The target was antibiotic biosynthesis monooxygenase from an Acidimicrobiia bacterium.

Target sequence: MKQIEVSEFLVTQGEMQAFTSAMQTWERLAMRDENGPEQHAVLVNDENACLVTAVTQFASAERAAAFRETGLGDELLARVSAHCDKAPVVRHYSLYYEAGPEGPDVVFGQDVHESG

Starting minibinder: SEEDISAQDREDAELLAAIFYRAVMKKKGRFTPEDEEAVVRKVQSYYPPEDHPAVEAVARRRLAELRAQ

Here is the predicted structure of the unmutated complex.
């Protein structure tokens, strides 16, 4: 089951460019780690351009935990946070399902011992 | 030499070395030669093998600076 990390940032007025540079360093280095995220999206709030959300996807909860044990993510996040008015708020989720034009991925209908 | 990889790759390797050095110091309170070898190999693991000599040179220089502080 995929693990989703949602991080909320309040970027200091006038520091968006520096925030973006630090975030790009975070993504570049984190994704080099063998347990690093497989996807990372950075969202800017349409009503307040200083409100930024990062949505980070790991292949599993085990990989997300292994990545956190390295301390790399936290050290890189501190550099991002230097450009924020407040400490980031981070929440963790298990991806329950997601849907697209072909419909949701159906895990419950699969033979769980089938390796593909 | 360090110049066999890009400026961005050198900057990244310096940062990784510093991060892993601080993690060791936080956990153990000291930094041994064995720890240096482990950090160098960890930093190298972020790069393809052809870059490992340059990455090693960057990491060792950065670690020497950090130990001197």
């Amino acid at each position: 089951m995929k693990q989703i990390e949602v991080s909320e940032f309040l970027v200091t007025q006038g520091e968006m460019q520096a925030f973006t540079s630090a975030m790009q360093t975070w993504e570049r280095l984190a994704m080099r780690d063998e347990n690093g995220p497989e996807q990372h999206a950075v969202l800017v709030n349409d009503e307040n351009a200083c409100l930024v959300t990062a949505v980070t996807q790991f292949a599993s909860a085990e990989r997300a935990a292994a990545f956190r044990e390295t301390g790399l993510g936290d050290e890189l996040l501190a550099r991002v946070s230097a450009h924020c008015d407040k400490a980031p708020v981070v929440r963790h989720y298990s991806l329950y399902y997601e849907a697209g034009p072909e419909g949701p991925d159906v895990v419950f209908g699969q033979d769980v011992h089938e390796s593909g | 030499s360090e110049e066999d990889i890009s400026a961005q790759d050198r900057e990244d390797a310096e940062l990784l070395a510093a991060i892993f050095y601080r993690a060791v110091m936080k956990k153990k309170g000291r930094f041994t030669p064995e720890d240096e070898e482990a950090v160098v190999r960890k930093v190298q693991s972020y790069y393809p093998p052809e870059d490992h000599p340059a990455v090693e040179a960057v990491a060792r220089r950065r670690l020497a600076e950090l130990r001197a502080q």

All structures and changes in binding described here were predicted by computation, and none was measured.

## Variant 1: positions 15 and 58

The binder's Leu15 was changed to Glu and Val58 to Ile. Leu15, in the first helix, had rested against the target's Leu29, Leu76 and Arg79, while Val58, in the third, had no lasting target contact. The predicted outcome was a loss relative to the parent sequence, at this point the starting design.

Glu15 formed a salt bridge with Arg79 but left both leucines, and Ile58 stayed clear of the target. The ion pair probably did not repay the lost hydrophobic contact.

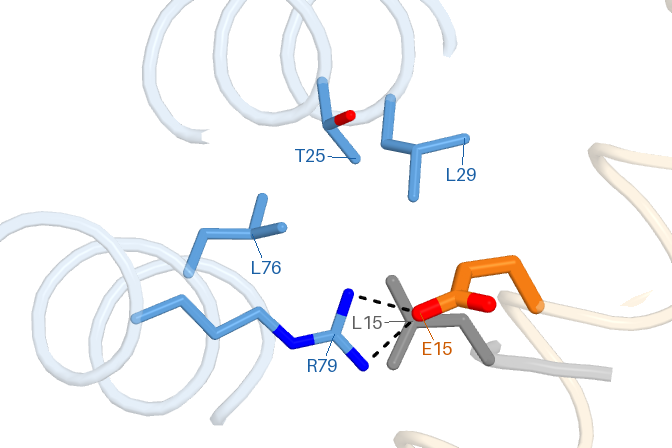
Leu15 to Glu near the target's Leu29, Leu76 and Arg79, with the old side chain gray, the new one orange and target residues blue. The close-ups each come from a single predicted structure, whose polar contacts are dashed; the description keeps to bonds found in a majority of the models.

## Variant 2: positions 8, 19, 22 and 42

The edits were Gln8 to Trp, Ile19 to Ser, Arg22 to Ile and Lys42 to Gln. On the target, Gln8 had touched Arg28, and Ile19 had nestled among Leu72, Glu75 and Leu76. Arg22 had paired with Glu75, and Lys42 with Asp33. The complex was predicted to bind far less tightly than the parent's.

No reliable binding arrangement emerged. Removing a central hydrophobic side chain along with salt bridges may have left too little to position the binder.

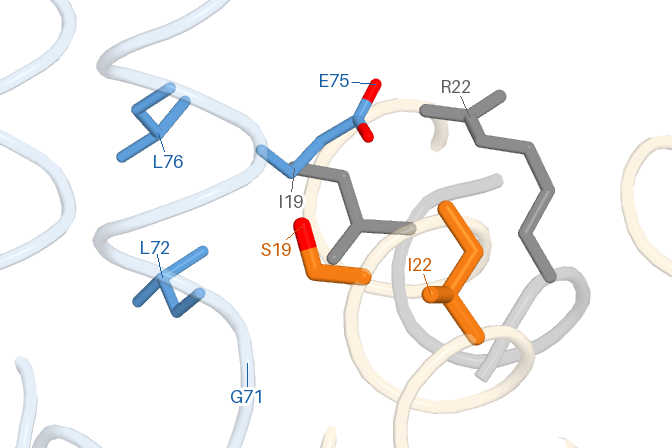
Ile19 to Ser and Arg22 to Ile, with the target's Leu72, Glu75 and Leu76.

## Variant 3: positions 15 and 47

Leu15 to Ile was combined with Tyr47 to Phe. Leu15 had met the target's Leu29, Leu76 and Arg79, and Tyr47, in a binder loop, had leaned on its Arg32. Predicted binding was about level with the parent sequence, which was retained.

Ile15 kept Leu29 and Arg79, and Phe47 kept Arg32, although the binder's Lys42 lost its salt bridge. Both edits roughly preserved size and nonpolar surface, which may explain the tolerance.

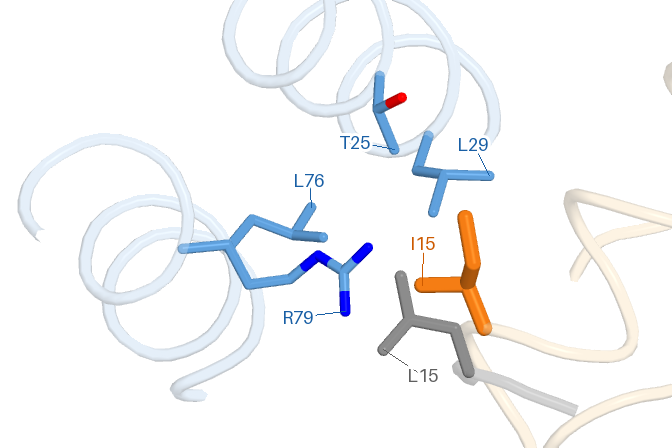
Leu15 to Ile, with the target's Leu29, Leu76 and Arg79.

## Variant 4: positions 12, 16, 22 and 47

This variant carried Asp12 to Val, Leu16 to Thr, Arg22 to Leu and Tyr47 to Phe. Asp12 had formed salt bridges with the target's Arg28 and Arg32 and touched Leu29. Leu16 had contacted Leu29 and Leu72, Arg22 had paired with Glu75, and Tyr47 had met Arg32. Together the edits sharply decreased computed affinity.

The binder could not be placed with confidence. A likely cause was the removal of charge pairing on either side of the target's leucines, compounded by a smaller, more polar residue at 16.

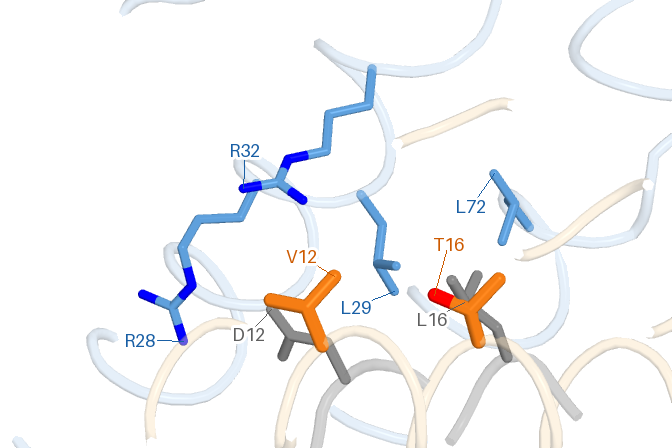
Asp12 to Val and Leu16 to Thr, with the target's Arg28, Leu29, Arg32 and Leu72.

## Variant 5: positions 9, 12, 16 and 42

The edits were Asp9 to Glu, Asp12 to Asn, Leu16 to Glu and Lys42 to Glu. Both aspartates had paired with the target's Arg32, and Asp12 also with Arg28. Leu16 had lain against Leu29 and Leu72, and Lys42 had paired with Asp33. The resulting binder was expected to hold the target much more weakly.

Its placement was uncertain. In the parent's arrangement, Asn12 would offer the arginines no charge, Glu16 would put an acid against leucines, and Glu42 could repel Asp33. Any of these might have contributed.

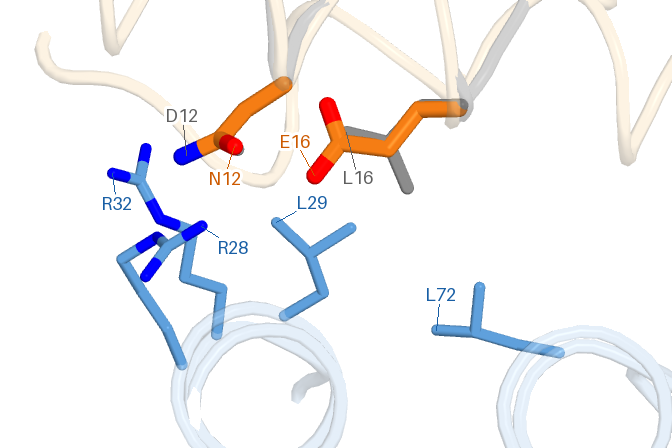
Asp12 to Asn and Leu16 to Glu, laid onto the earlier design's pose, with the target's Arg28, Leu29, Arg32 and Leu72.

## Variant 6: positions 15 and 47

Leu15 to Phe accompanied Tyr47 to Phe. The leucine had contacted the target's Leu29, Leu76 and Arg79, and the tyrosine its Arg32. Against the parent sequence, the modelled result was a loss.

Phe15 reached the same partners, but Phe47 only grazed Arg32. The binder's Ile19 lost Leu76, and its Tyr46 lost a backbone hydrogen bond to Arg32. Variant 3 differed only in having Ile15, so the ring was the likely problem, perhaps because its bulk unsettled nearby packing.

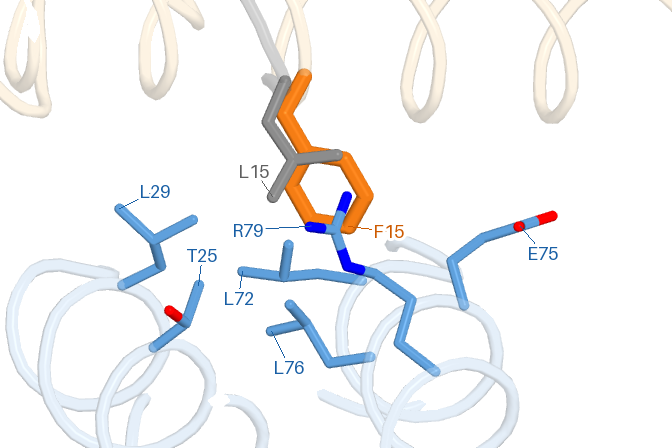
Leu15 to Phe, with the target's Leu29, Leu72, Leu76 and Arg79.

## Variant 7: positions 42 and 47

Lys42 to Arg was joined with Tyr47 to Phe. Lys42, in the second helix, had paired with Asp33 in a target loop, and Tyr47 had rested on the target's Arg32. The complex was predicted to be tighter than the parent's, and both edits were carried forward.

Arg42 merely brushed the target's Thr70, and Phe47 hardly reached Arg32. These contacts did not explain the gain.

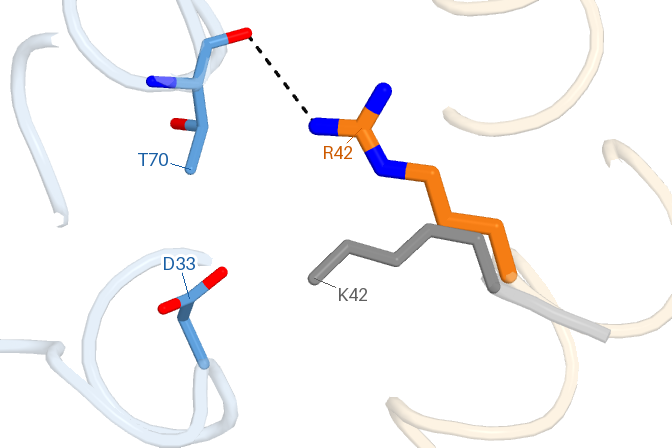
Lys42 to Arg, with the target's Asp33 and Thr70.

## Variant 8: positions 23 and 51

The edits were Ala23 to Leu, in the first helix, and Asp51 to Leu, in the third. Neither old residue had touched the target consistently. Computed binding went up, and this variant became the parent sequence.

Leu23 settled against the target's Gly71 and Glu75, while Leu51 stayed outside the interface. The binder's Lys26 also gained a salt bridge with Glu75, and Leu15 regained Leu29. Leucine plausibly filled space beside the glycine that alanine could not reach, though its effect was not isolated.

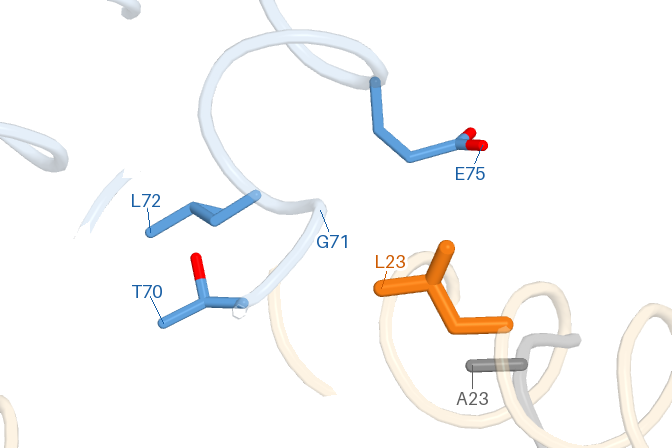
Ala23 to Leu, with the target's Gly71 and Glu75.

## Variant 9: positions 12, 15, 20 and 23

This variant combined Asp12 to Tyr, Leu15 to Glu, Phe20 to Tyr and Leu23 to Val. On the target, Asp12 had bridged Arg28 and Arg32, Leu15 had met Leu29 and Arg79, Phe20 had skimmed Leu72, and Leu23 had covered Gly71 and Glu75. The edits greatly reduced predicted affinity.

Tyr12 lay against Arg28, Leu29 and Arg32 without salt bridges, and the binder's Asp9 lost its own to Arg32. Glu15 traded Leu29 for an ion pair with Arg79, Tyr20 reached Thr70, and Val23 kept leucine's partners. Leaving Arg28 and Arg32 unpaired was probably costly.

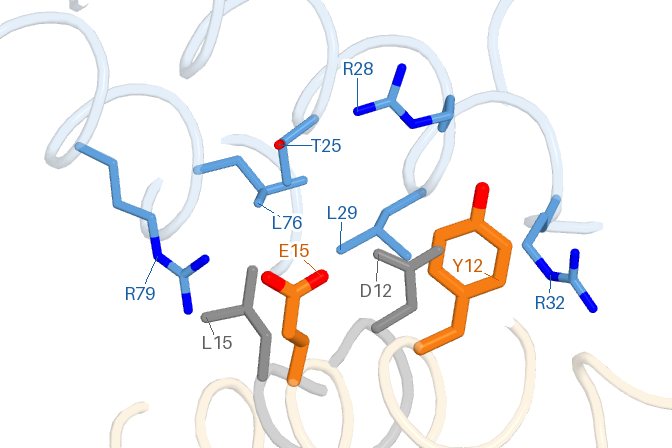
Asp12 to Tyr and Leu15 to Glu, with the target's Arg28, Leu29, Arg32 and Arg79.

## Variant 10: positions 26 and 27

Lys26 to Glu came with Lys27 to Arg. Lys26 had paired with the target's Glu75, whereas Lys27 had no stable partner there. The binder was expected to bind about as tightly as the parent sequence, and neither edit was kept.

Glu26 sat near the like-charged Glu75, and Arg27 found no steady contact. Tolerance of the charge reversal suggested that this salt bridge contributed little, perhaps because the binder's Arg22 already paired with Glu75.

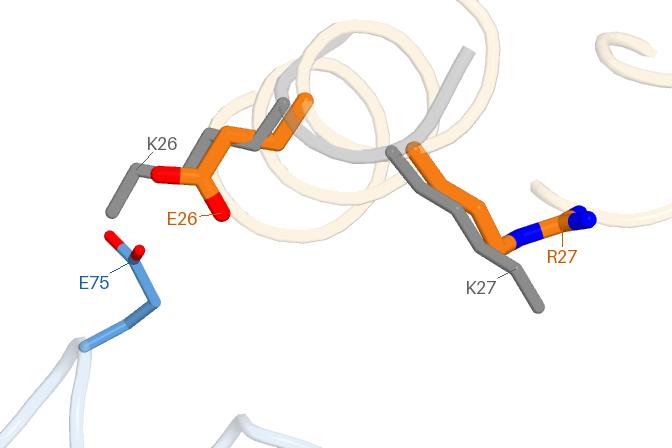
Lys26 to Glu and Lys27 to Arg, with the target's Glu75.

## Variant 11: positions 8, 16, 23 and 26

The edits were Gln8 to Ser, Leu16 to Met, Leu23 to Ile and Lys26 to Leu. Gln8 had touched the target's Arg28, Leu16 its Leu29 and Leu72, and Leu23 its Gly71 and Glu75, with which Lys26 had also paired. The predicted outcome was a large loss.

Ser8 no longer reached the target, and Met16 contacted Leu29 and Arg32 but not Leu72. Ile23 kept leucine's partners, while Leu26 scarcely met Glu75. Several small packing losses may have accumulated, but none clearly explained so large a drop.

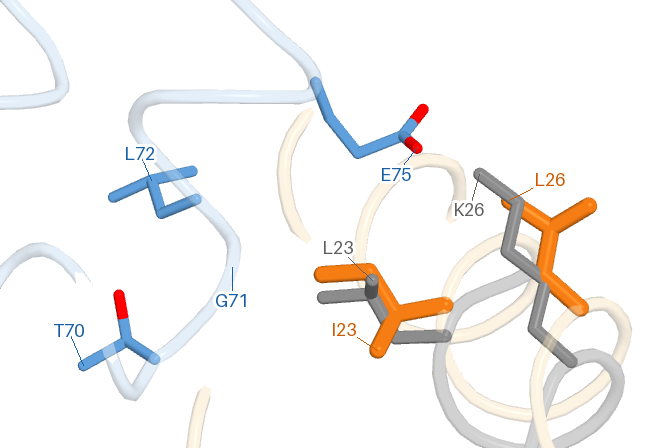
Leu23 to Ile and Lys26 to Leu, with the target's Gly71 and Glu75.

## Variant 12: positions 8 and 23

Gln8 to Glu was paired with Leu23 to Lys. Gln8 had leaned on the target's Arg28, and Leu23 on its Gly71 and Glu75. The modelled complex bound less tightly than the parent's.

Glu8 added a salt bridge with Arg28. Lys23 left Gly71 and Glu75 and hydrogen-bonded to the backbone of Glu69 and Thr70, while the binder's Leu15 shifted from Leu29 to Leu76. The new polar bonds, which must compete with water, probably failed to replace leucine's packing.

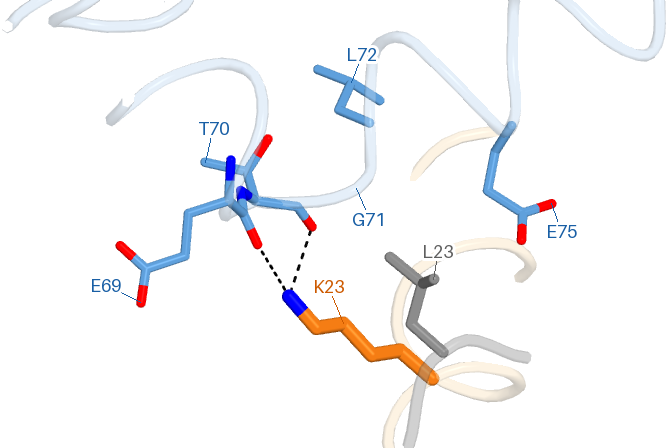
Leu23 to Lys, with the target's Glu69, Thr70, Gly71 and Glu75.

## Variant 13: positions 15 and 19

The edits were Leu15 to Val and Ile19 to Asp. Leu15 had contacted the target's Leu29 and Arg79, and Ile19 its Leu72, Glu75 and Leu76. Predicted binding fell relative to the parent sequence.

Val15 kept only Leu29. Asp19 paired with Arg79, but lost both leucines and lay against the negatively charged Glu75. Reduced hydrophobic cover and charge repulsion likely outweighed the salt bridge.

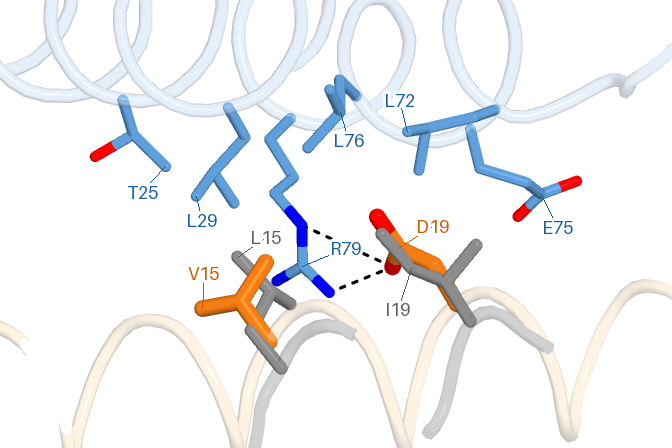
Ile19 to Asp and Leu15 to Val, with the target's Leu29, Leu72, Glu75, Leu76 and Arg79.

## Variant 14: positions 10, 20, 25 and 27

The first helix received Arg10 to Leu, Phe20 to Trp, Met25 to Lys and Lys27 to Arg. Phe20 had lightly touched the target's Leu72, and the others had no persistent target contact. These edits increased computed affinity, and all passed into the parent sequence.

Trp20 lay against Thr70, and Arg27 hydrogen-bonded to the backbone of Glu69 and Thr70. Leu10 and Lys25 stayed off the target, while the binder's Asp9 lost Arg32 and Leu16 lost Leu72. The added hold around Thr70 may have driven the gain. Arg27 had made no such bonds in variant 10, so it perhaps depended on its neighbors.

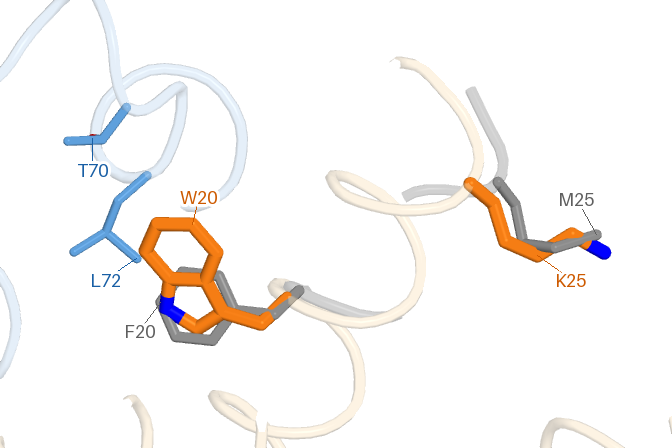
Phe20 to Trp and Met25 to Lys, with the target's Thr70 and Leu72.

## Variant 15: positions 8 and 57

Gln8 to Met came with Ala57 to Leu. Gln8 had touched the target's Arg28, and Ala57, in the third helix, had been away from the interface. The binder was expected to hold the target less tightly than the parent sequence did.

Met8 still met Arg28, Leu57 made no lasting contact, and the binder's Asp9 and Phe47 both regained Arg32. The contacts left the decline unexplained.

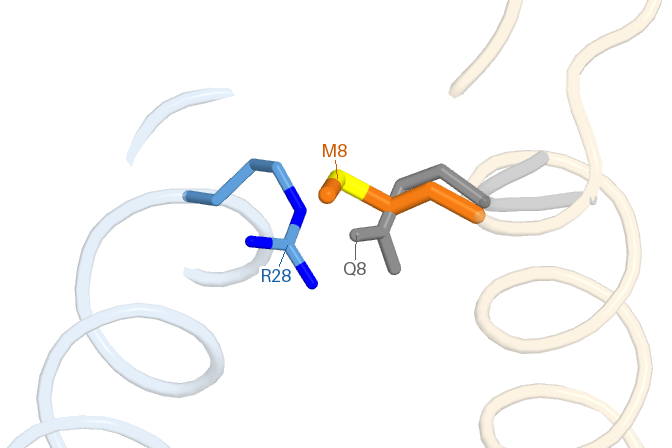
Gln8 to Met, with the target's Arg28.

## Variant 16: positions 12 and 23

The edits were Asp12 to Gln and Leu23 to Gln. Asp12 had bridged the target's Arg28 and Arg32 beside Leu29, and Leu23 had covered Gly71 and Glu75. Compared with the parent sequence, the prediction was a large loss.

Gln12 kept Leu29 and hydrogen-bonded to Arg32, but lacked the charge for salt bridges. Gln23 exchanged leucine's packing for a hydrogen bond to the Thr70 backbone. Neutral amides were probably poor substitutes for both the acid and the hydrophobic side chain.

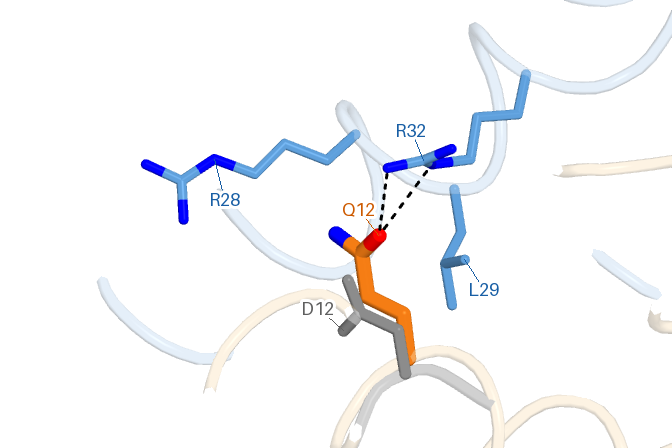
Asp12 to Gln, with the target's Arg28, Leu29 and Arg32.

## The final design

Variant 14 was the best overall, with a confidently modelled interface and predicted binding far better than the starting design's. It combined the edits of variants 7, 8 and 14.

Final sequence: SEEDISAQDLEDAELLAAIWYRLVKKRKGRFTPEDEEAVVRRVQSYFPPELHPAVEAVARRRLAELRAQ

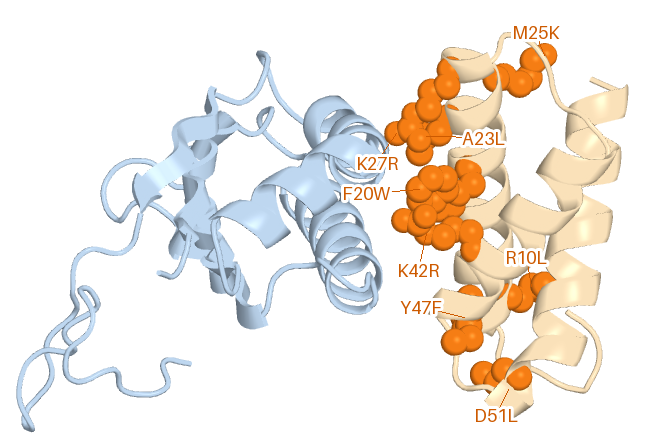
The whole final complex, with the target pale blue, the binder pale orange and side chains that differ from the start as orange spheres.

## What the predictions favored

The predictions favored a binder whose first helix presented a hydrophobic stripe flanked by complementary charges. Asp12 paired with the target's Arg28 and Arg32, and every variant replacing it fared far worse, although always with other edits. Position 15 suited Leu or Ile near the target's Arg79, Leu16 covered Leu29, and Ile19 covered Leu72 and Leu76. Further along, Leu23 lay over Gly71, Trp20 met Thr70, and Arg27 bonded to the backbone of Glu69 and Thr70.

Around this stripe, the binder's Gln8 touched the target's Arg28, and Arg22 and the apparently dispensable Lys26 paired with Glu75. From the second helix, Tyr46, which was never edited, contacted Arg32 and Leu72 and hydrogen-bonded to Asp33. Arg42 also paired with Asp33 in the final model.

The predictions argued against removing the acid at 12, putting a bulky ring at 15, or placing polar or charged side chains at 15, 16, 19 or 23. Variants that traded hydrophobic packing for a new salt bridge or hydrogen bond were consistently predicted to bind less well.